# Side-chain swaps in a nanobody against dihydroneopterin aldolase

The nanobody covered a patch of helices and neighboring loops on bacterial dihydroneopterin aldolase, where phenylalanines lay among charged and polar side chains. Every structure and binding effect described here was predicted by computer, and none was measured in a laboratory.

Target sequence: MSQKITTLIKDHEFETIIGMLDFERTTPQKVRMNASFCSSGFIDYVSVIEFIEKFYNERKFKSVEESLEATSKALKENFKDLISLNLEILKIEILKNATVGAKIESVY

Starting nanobody: EVQLVESGGGVVQPGRSLRLSCAASGFTFSSYIMHWVRQAPGKGLEWIGNILLGGFTFYNPSLKSLVTISRDDSTNTLYLQMNSLRAEDTAIYYCARNPRRYFSTNPSYLDYWGKGTLVTVSS

Predicted structure:
């Protein structure tokens, strides 16, 4: 029997400085995070949420794509049991009729 | 046995700087997020900051401009640099270990603590 449990984080919203537009460099915007991960040992999903929020707010990324690459690496460095990660960040305020962003899929 | 031993405390004059050390033994130091926490006389615990395995640091926003946390994994030593000390910085300063698989800035989640080192800022 082969079974895999994937931990889910759905629709978590937080404010961060992100993006390259002039107003984005000085005005926090709301982003929506969706993530899923597999690990060899227990990893607390509240800890993953807190890590990501603090990491984004310290780094003030200039693009969603940059943020995904850096955060994927930092998560593995600090949660050694991490096997795989899907992480999606959406800017939910920047367009009137669309939500835009990017997703990274990592296997470690 | 996990041990954390703080040193470098003492009496200092306001405006001076002080560097505290925490010597770690009994565990693989380089595999753990480490924290500094302080307790002023008659007050509760105040989280100062932590340092991650990759060297990133997070700080209590109220203290961020006054402190710097560093680590030397080759000597199993955690450091706290404090600048422009004030009388209100008088406290017992503790180093503490973050449990594996967790991340927190709340001291109640830390699994091992040193005995602390007293810093007194006084004329």
């Amino acid at each position: 029997m082969s079974q895999k449990i994937t931990t889910l984080i759905k629709d978590h919203e937080f404010e961060t400085i992100i993006g390259m537009l002039d107003f984005e460099r000085t005005t926090p915007q709301k982003v929506r995070m969706n993530a899923s991960f597999c690990s060899s040992g227990f990893i607390d999903y509240v800890s993953v949420i807190e890590f990501i929020e603090k990491f984004y707010n310290e780094r003030k990324f200039k693009s969603v794509e940059e943020s995904l690459e850096a955060t994927s690496k930092a998560l593995k460095e600090n949660f050694k049991d991490l096997i795989s990660l899907n992480l999606e960040i959406l800017k939910i305020e920047i367009l009137k009729n669309a939500t835009v962003g990017a997703k990274i899929e990592s296997v470690y | 046995e996990v041990q954390l031993v703080e040193s470098g405390g003492g009496v200092v004059q306001p405006g001076r700087s002080l560097r505290l050390s925490c010597a770690a033994s009994g565990f693989t130091f380089s595999s753990y997020i480490m924290h500094w926490v302080r307790q002023a006389p008659g007050k509760g615990l105040e989280w100062i900051g932590n340092i991650l395995l990759g060297g990133f640091t997070f700080y209590n926003p109220s203290l961020k401009s006054l402190v710097t946390i560093s680590r030397d994994d080759s000597t199993n030593t955690l450091y706290l640099q404090m600048n422009s000390l004030r009388a209100e910085d008088t406290a017992i300063y503790y180093c503490a270990r973050n449990p594996r698989r967790y991340f927190s800035t709340n001291p109640s989640y830390l699994d091992y603590w040193g005995k602390g080192t007293l810093v007194t800022v006084s004329s």

Residues are numbered sequentially along each chain, not by an antibody scheme. All swaps were in the nanobody, whose binding loops are called CDR1, CDR2 and CDR3. Each mutant was made from, and compared with, the best design so far, and was kept only if it ranked better.

## Phenylalanine 103 to leucine

Leucine replaced Phe103 in CDR3, which lay against target Ser47, Glu50, Phe51 and Lys54 and hydrogen-bonded to Ser47 through its backbone. The mutant ranked far worse and could not be placed reliably on the target. Leucine is also hydrophobic, but probably lacked the ring's broad, flat surface.

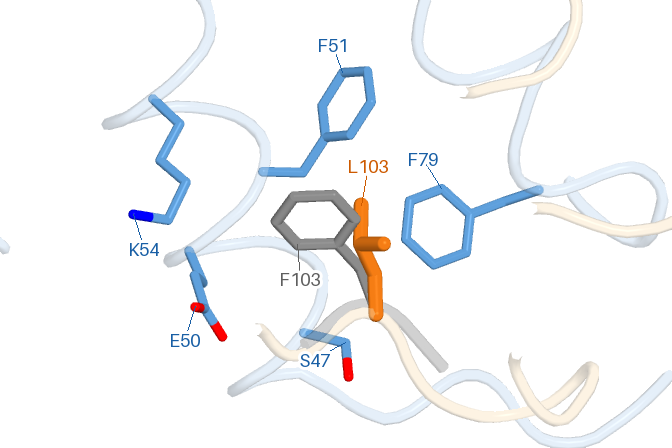
Phenylalanine 103 (gray) to leucine (orange), overlaid on the earlier pose, with target Ser47, Glu50, Phe51 and Lys54 in blue. Dashes in these pictures mark polar contacts in a single prediction; the text follows the consensus of the predictions, so the two can differ.

## Phenylalanine 58 to aspartate

Phe58 in CDR2, resting on target Lys54, Phe55 and Glu58, became aspartate. The modelled interaction got far weaker, with no dependable binding geometry. Losing the ring and adding negative charge near target Glu58 may both have contributed.

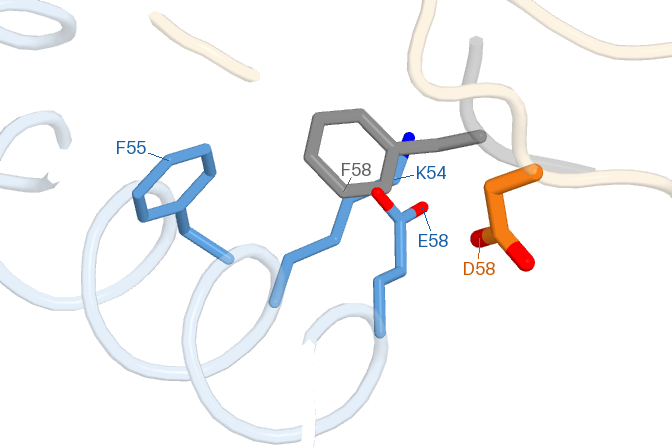
Phenylalanine 58 to aspartate, beside target Lys54, Phe55 and Glu58.

## Threonine 105 to histidine

Histidine replaced Thr105 in CDR3, which hydrogen-bonded to target Glu50 and touched Lys54. The swap was expected to hurt greatly, and the nanobody's placement became uncertain. A bulky ring may not have fitted where the short threonine did.

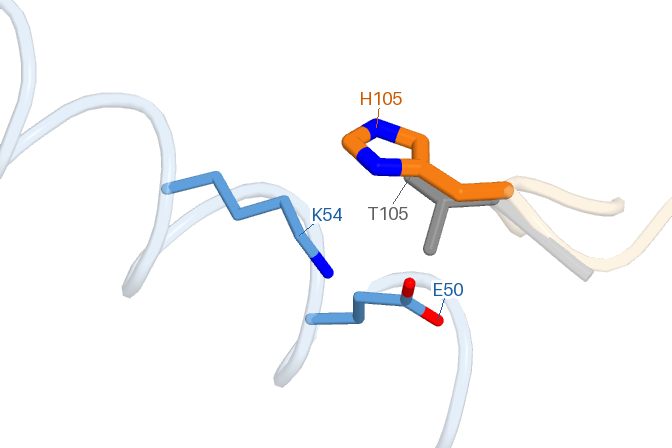
Threonine 105 to histidine, near target Glu50 and Lys54.

## Phenylalanine 56 to valine and phenylalanine 103 to leucine

Valine replaced Phe56, a CDR2 residue touching target Phe55 and Arg59, while leucine replaced Phe103 beside target Phe51. The pair ranked far worse and gave no trustworthy complex. The leucine had been very costly alone, so valine's share was unknown.

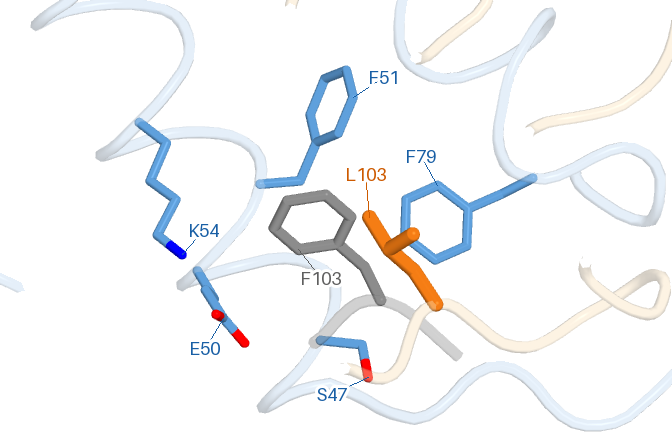
Phenylalanine 103 to leucine in the double mutant, with target Ser47, Glu50, Phe51 and Lys54.

## Leucine 52 to histidine

Leu52 in CDR2, which sat against target Phe51 and Asn78, became histidine. The modelled interaction weakened sharply, leaving the contacts unresolved. A polar ring was probably a poorer partner than leucine for the target's phenylalanine.

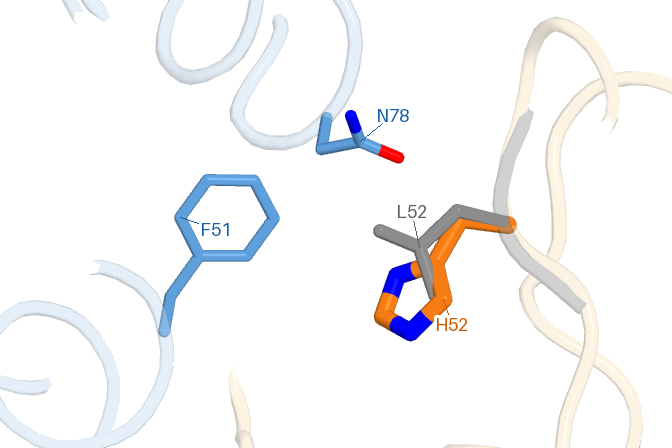
Leucine 52 to histidine, overlaid on the earlier pose, with target Phe51 and Asn78.

## Phenylalanine 58 to tryptophan

Tryptophan took the place of Phe58 against target Lys54, Phe55 and Glu58. This mutant ranked far worse and had no reliable placement. Being aromatic was apparently not enough, and the double ring may have been too large.

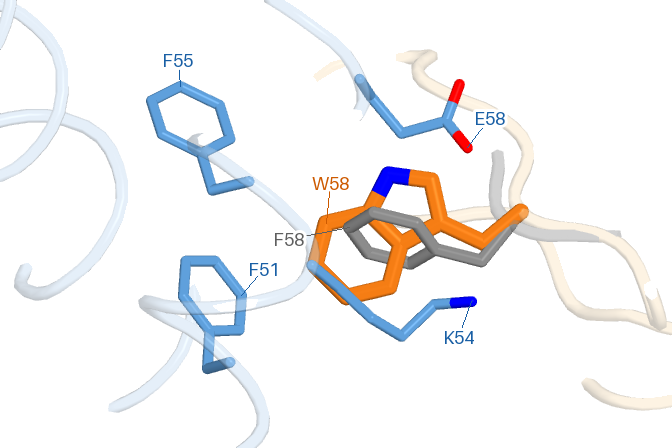
Phenylalanine 58 to tryptophan, among target Phe51, Lys54, Phe55 and Glu58.

## Isoleucine 33 to leucine and serine 104 to alanine

Ile33 in CDR1, which grazed target Asn78, became leucine, and Ser104 in CDR3, which grazed target Glu50, became alanine. Together they were expected to hurt badly, and no convincing complex emerged. Such light contacts did not explain the loss.

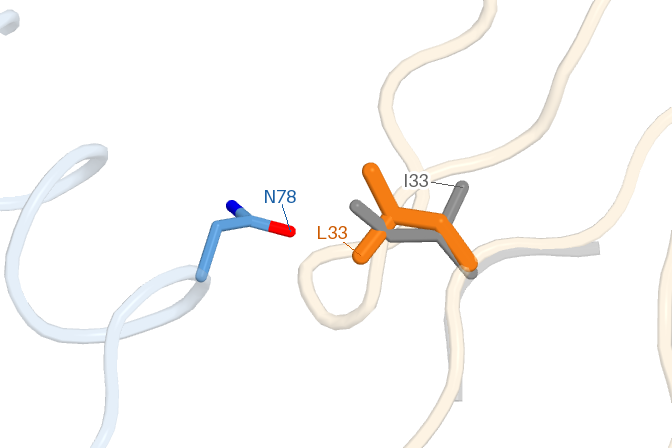
Isoleucine 33 to leucine, next to target Asn78.

## Leucine 53 to glutamate and threonine 105 to serine

Glutamate replaced Leu53 in CDR2, which touched target Glu77 and Asn78 and made a backbone hydrogen bond to Asn78. Serine replaced Thr105 beside target Glu50 and Lys54. The mutant ranked far worse, with its position on the target in doubt. Repulsion from target Glu77 or loss of threonine's methyl group could have been responsible.

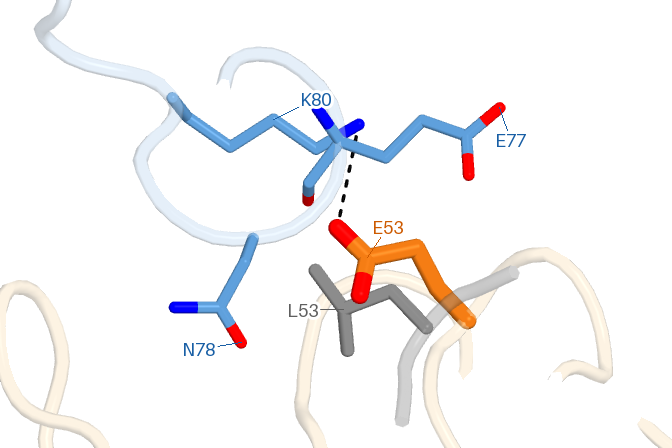
Leucine 53 to glutamate, near target Glu77, Asn78 and Lys80.

## Leucine 53 to valine

Leu53, lying against target Glu77 and Asn78, was shortened to valine. The mutant ranked better and became the best design so far. Valine kept both contacts and the backbone hydrogen bond, so the contacts alone did not explain the gain. Perhaps a compact side chain fitted more easily.

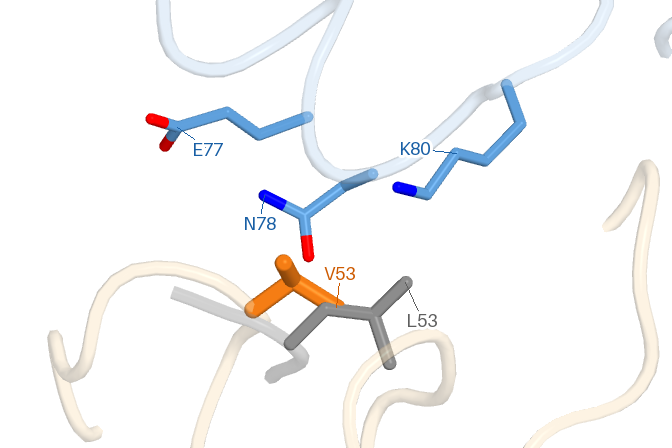
Leucine 53 to valine, near target Glu77, Asn78 and Lys80.

## Phenylalanine 56 to methionine and phenylalanine 103 to isoleucine

Methionine replaced Phe56 against target Phe55 and Arg59, and isoleucine replaced Phe103 against target Ser47, Glu50, Phe51 and Lys54. The modelled interaction became much weaker and its geometry uncertain. Hydrophobic chains seemed unable to stand in for both rings, though neither swap could be singled out.

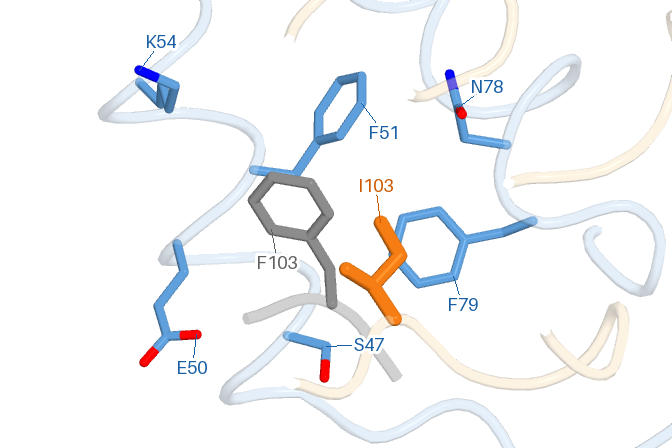
Phenylalanine 103 to isoleucine, with target Ser47, Glu50, Phe51 and Lys54.

## Leucine 52 to serine

Serine replaced Leu52, which at this stage rested on target Phe51. The mutant ranked far worse. Serine only brushed target Phe51 and Asn78, suggesting that it was too small and polar to cover this spot.

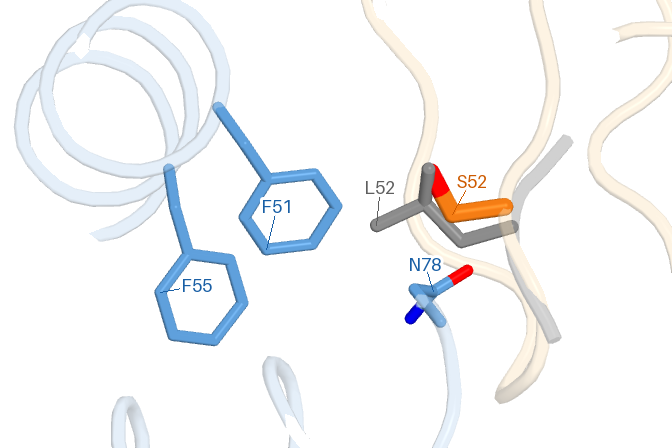
Leucine 52 to serine, beside target Phe51, Phe55 and Asn78.

## Phenylalanine 103 to tyrosine

This swap added a hydroxyl to the ring lying among target Ser47, Glu50, Phe51 and Lys54. It was expected to hurt severely, and the complex could not be modelled reliably. The site may have had neither room nor a hydrogen-bond partner for the hydroxyl.

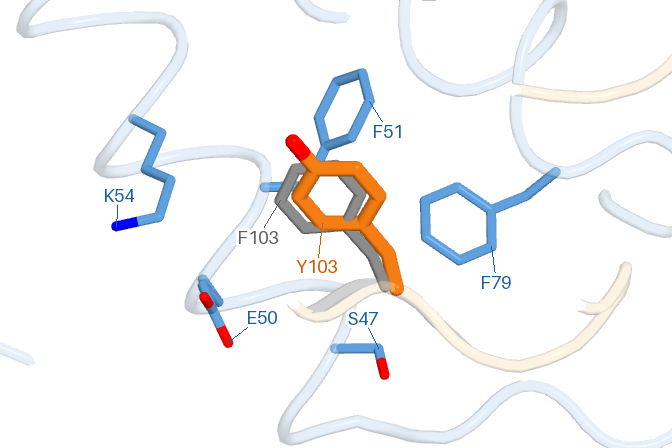
Phenylalanine 103 to tyrosine, overlaid on the earlier pose, with target Ser47, Phe51, Lys54 and Phe79.

## Arginine 101 to glycine

Glycine replaced Arg101 in CDR3, which leaned on target Phe42 and shared a backbone-to-backbone hydrogen bond with Asp44. The modelled interaction got stronger, and Gly101 was carried forward with Val53. The contact with target Phe42 disappeared, but the hydrogen bond remained. Glycine's backbone freedom may have let the loop settle more comfortably.

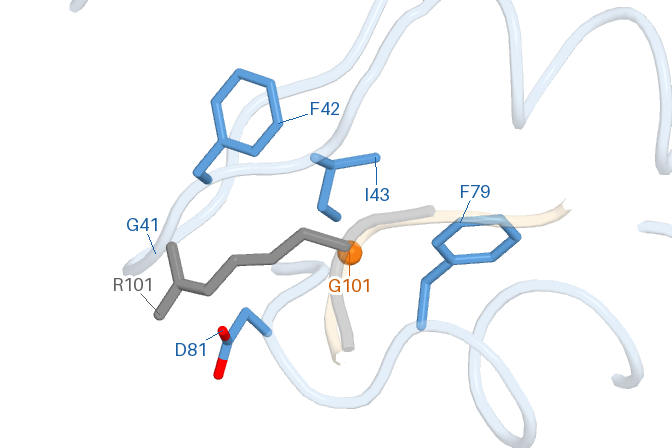
Arginine 101 to glycine, near target Phe42, Ile43, Phe79 and Asp81.

## Arginine 100 to proline

Arg100 in CDR3, which formed a salt bridge with target Asp81, became proline. The mutant ranked about the same and was not kept. Proline lost the bridge and just skimmed target Phe42. Salt bridges compete with water, so this one may have been worth little.

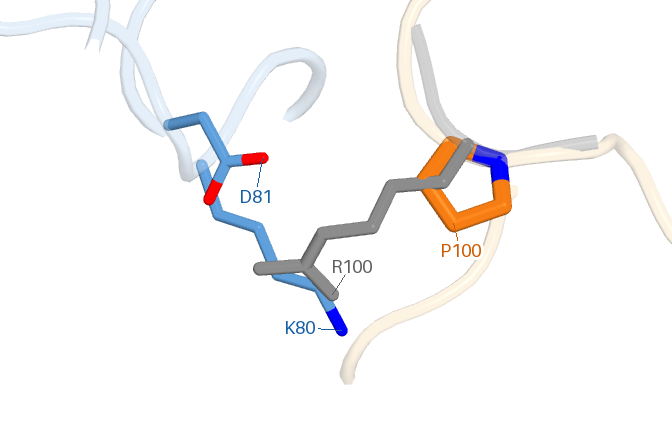
Arginine 100 to proline, beside target Lys80 and Asp81.

## Phenylalanine 58 to threonine and glycine 101 to tyrosine

Threonine replaced Phe58 against target Lys54, Phe55 and Glu58, and tyrosine replaced Gly101, whose backbone bonded to target Asp44. The modelled interaction got weaker. Thr58 lost target Phe55, while Tyr101 kept the backbone bond and reached target Phe42. Nanobody Trp47 and Tyr59 gained contacts with target Lys54, and Leu52 traded target Asn78 for Phe55. These additions may not have made up for the missing ring, although the tyrosine could also have been costly.

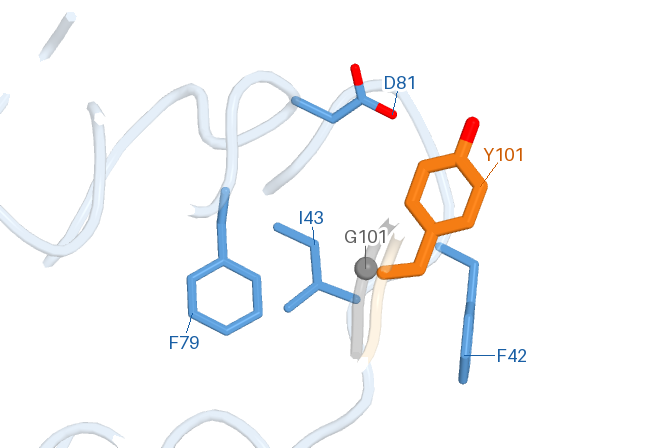
Glycine 101 to tyrosine, near target Phe42, Ile43, Phe79 and Asp81.

## Valine 53 to tyrosine

Val53, which touched target Glu77 and made a backbone hydrogen bond to Asn78, became tyrosine. The mutant ranked far worse. Tyrosine contacted target Glu77, Asn78 and Lys80 and hydrogen-bonded to the Lys76 backbone, but the bond to Asn78 was gone. Nanobody Phe58 gained target Phe51, while Phe56 lost target Glu58. The large ring may have shifted CDR2 out of a better fit.

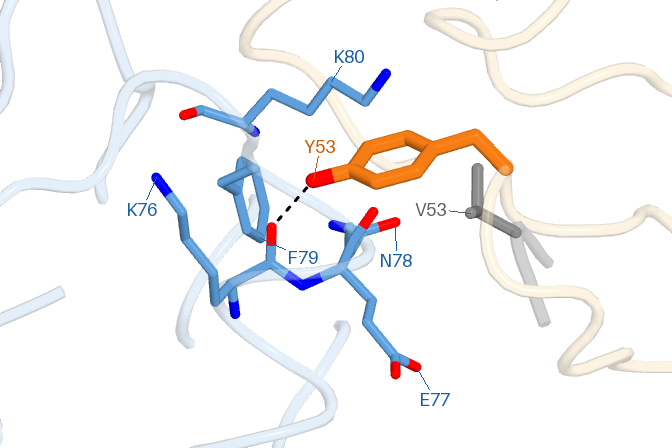
Valine 53 to tyrosine, among target Lys76, Glu77, Asn78 and Lys80.

## Phenylalanine 103 to arginine and serine 104 to alanine

Arginine replaced Phe103 in its site by target Phe51 and Lys54, and alanine replaced Ser104, which lightly touched target Glu50. The pair was expected to hurt greatly, and no placement could be trusted. Positive charge near target Lys54 was a plausible cause, but the alanine was never tested alone.

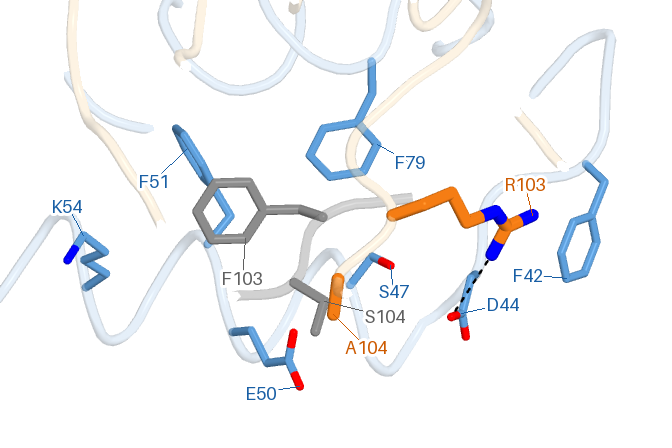
Phenylalanine 103 to arginine and serine 104 to alanine, with target Ser47, Glu50, Phe51 and Lys54.

## Phenylalanine 56 to isoleucine and phenylalanine 58 to aspartate

Isoleucine replaced Phe56 against target Phe55, Glu58 and Arg59, and aspartate replaced Phe58 against target Lys54, Phe55 and Glu58. The mutant ranked worse. Ile56 no longer reached target Arg59, and Asp58 touched only target Lys54, forming a salt bridge. Nanobody Leu52 lost target Asn78, and Thr105 lost target Glu50 and Lys54. The new charge pair apparently could not repay the lost packing.

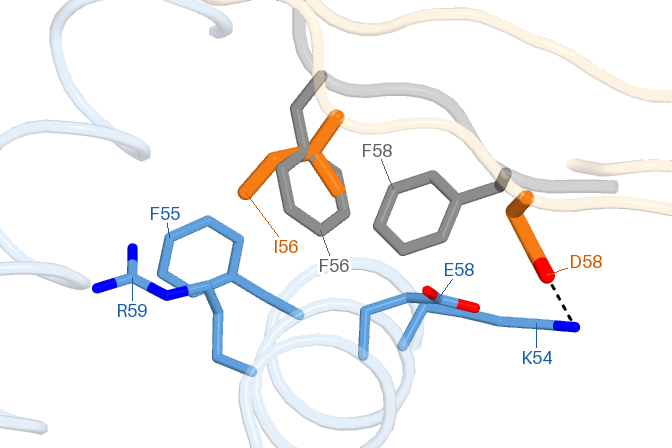
Phenylalanine 56 to isoleucine and phenylalanine 58 to aspartate, with target Lys54, Phe55, Glu58 and Arg59.

## Serine 31 to aspartate and tyrosine 109 to glutamine

Ser31 in CDR1, which grazed target Lys80, became aspartate, and Tyr109 in CDR3, which had no lasting target contact, became glutamine. The pair was expected to help, and both swaps were kept. Asp31 settled against target Lys80, while Gln109 still made no consistent contact. Attraction between opposite charges was a plausible reason, but neither swap was tested separately.

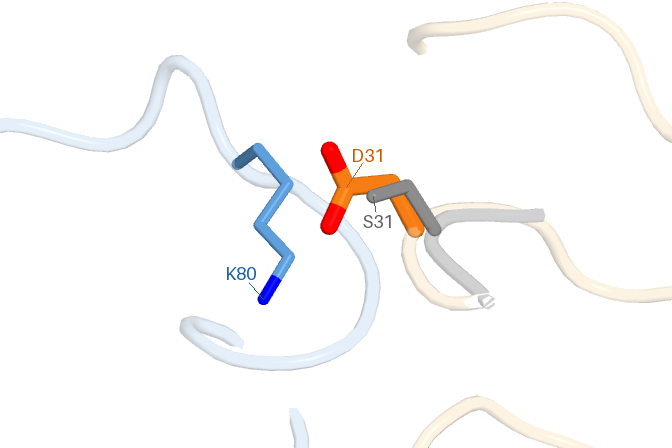
Serine 31 to aspartate, next to target Lys80.

## The resulting design and what this target wants

The best design overall combined serine 31 to aspartate, leucine 53 to valine, arginine 101 to glycine and tyrosine 109 to glutamine. It ranked far better than the start, and its interface was predicted with confidence.

Final nanobody: EVQLVESGGGVVQPGRSLRLSCAASGFTFSDYIMHWVRQAPGKGLEWIGNILVGGFTFYNPSLKSLVTISRDDSTNTLYLQMNSLRAEDTAIYYCARNPRGYFSTNPSQLDYWGKGTLVTVSS

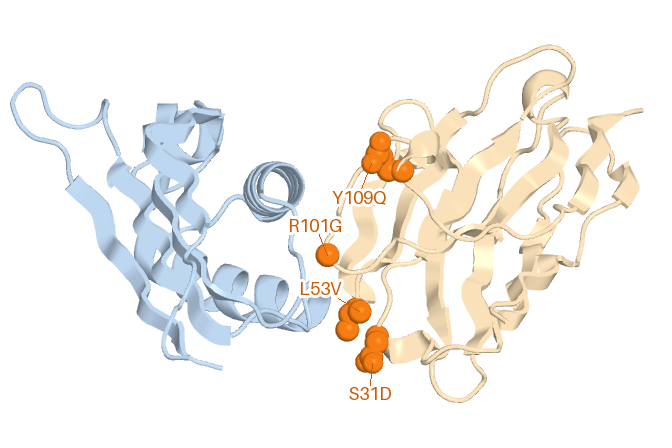
The final complex, with the target in pale blue, the nanobody in pale orange and the side chains that differ from the start as orange spheres.

The predictions favored a hydrophobic core of nanobody Leu52, Phe56, Phe58 and Phe103 over target Phe51, Lys54 and Phe55. Single swaps supported leucine at 52 and phenylalanine at 58 and 103, whereas Phe56 was only changed alongside other residues.

Around that core, they favored small nanobody residues making backbone hydrogen bonds: Val53 to target Asn78, Gly101 to target Asp44 and Thr105 to target Glu50. Nanobody Ile33 rested on target Asn78, and Tyr102, never varied, covered target Phe42 and Asp44. Nanobody Asp31, Lys64 and Arg100 met opposite charges on target Lys80, Glu58 and Asp81, respectively, though none of these pairs was shown to matter on its own.

The predictions argued against polar residues at nanobody positions 52 and 58, bulky rings at 53 and 105, and even close relatives of phenylalanine at 58 and 103. They favored preserving the fit of the core over adding contacts at its expense.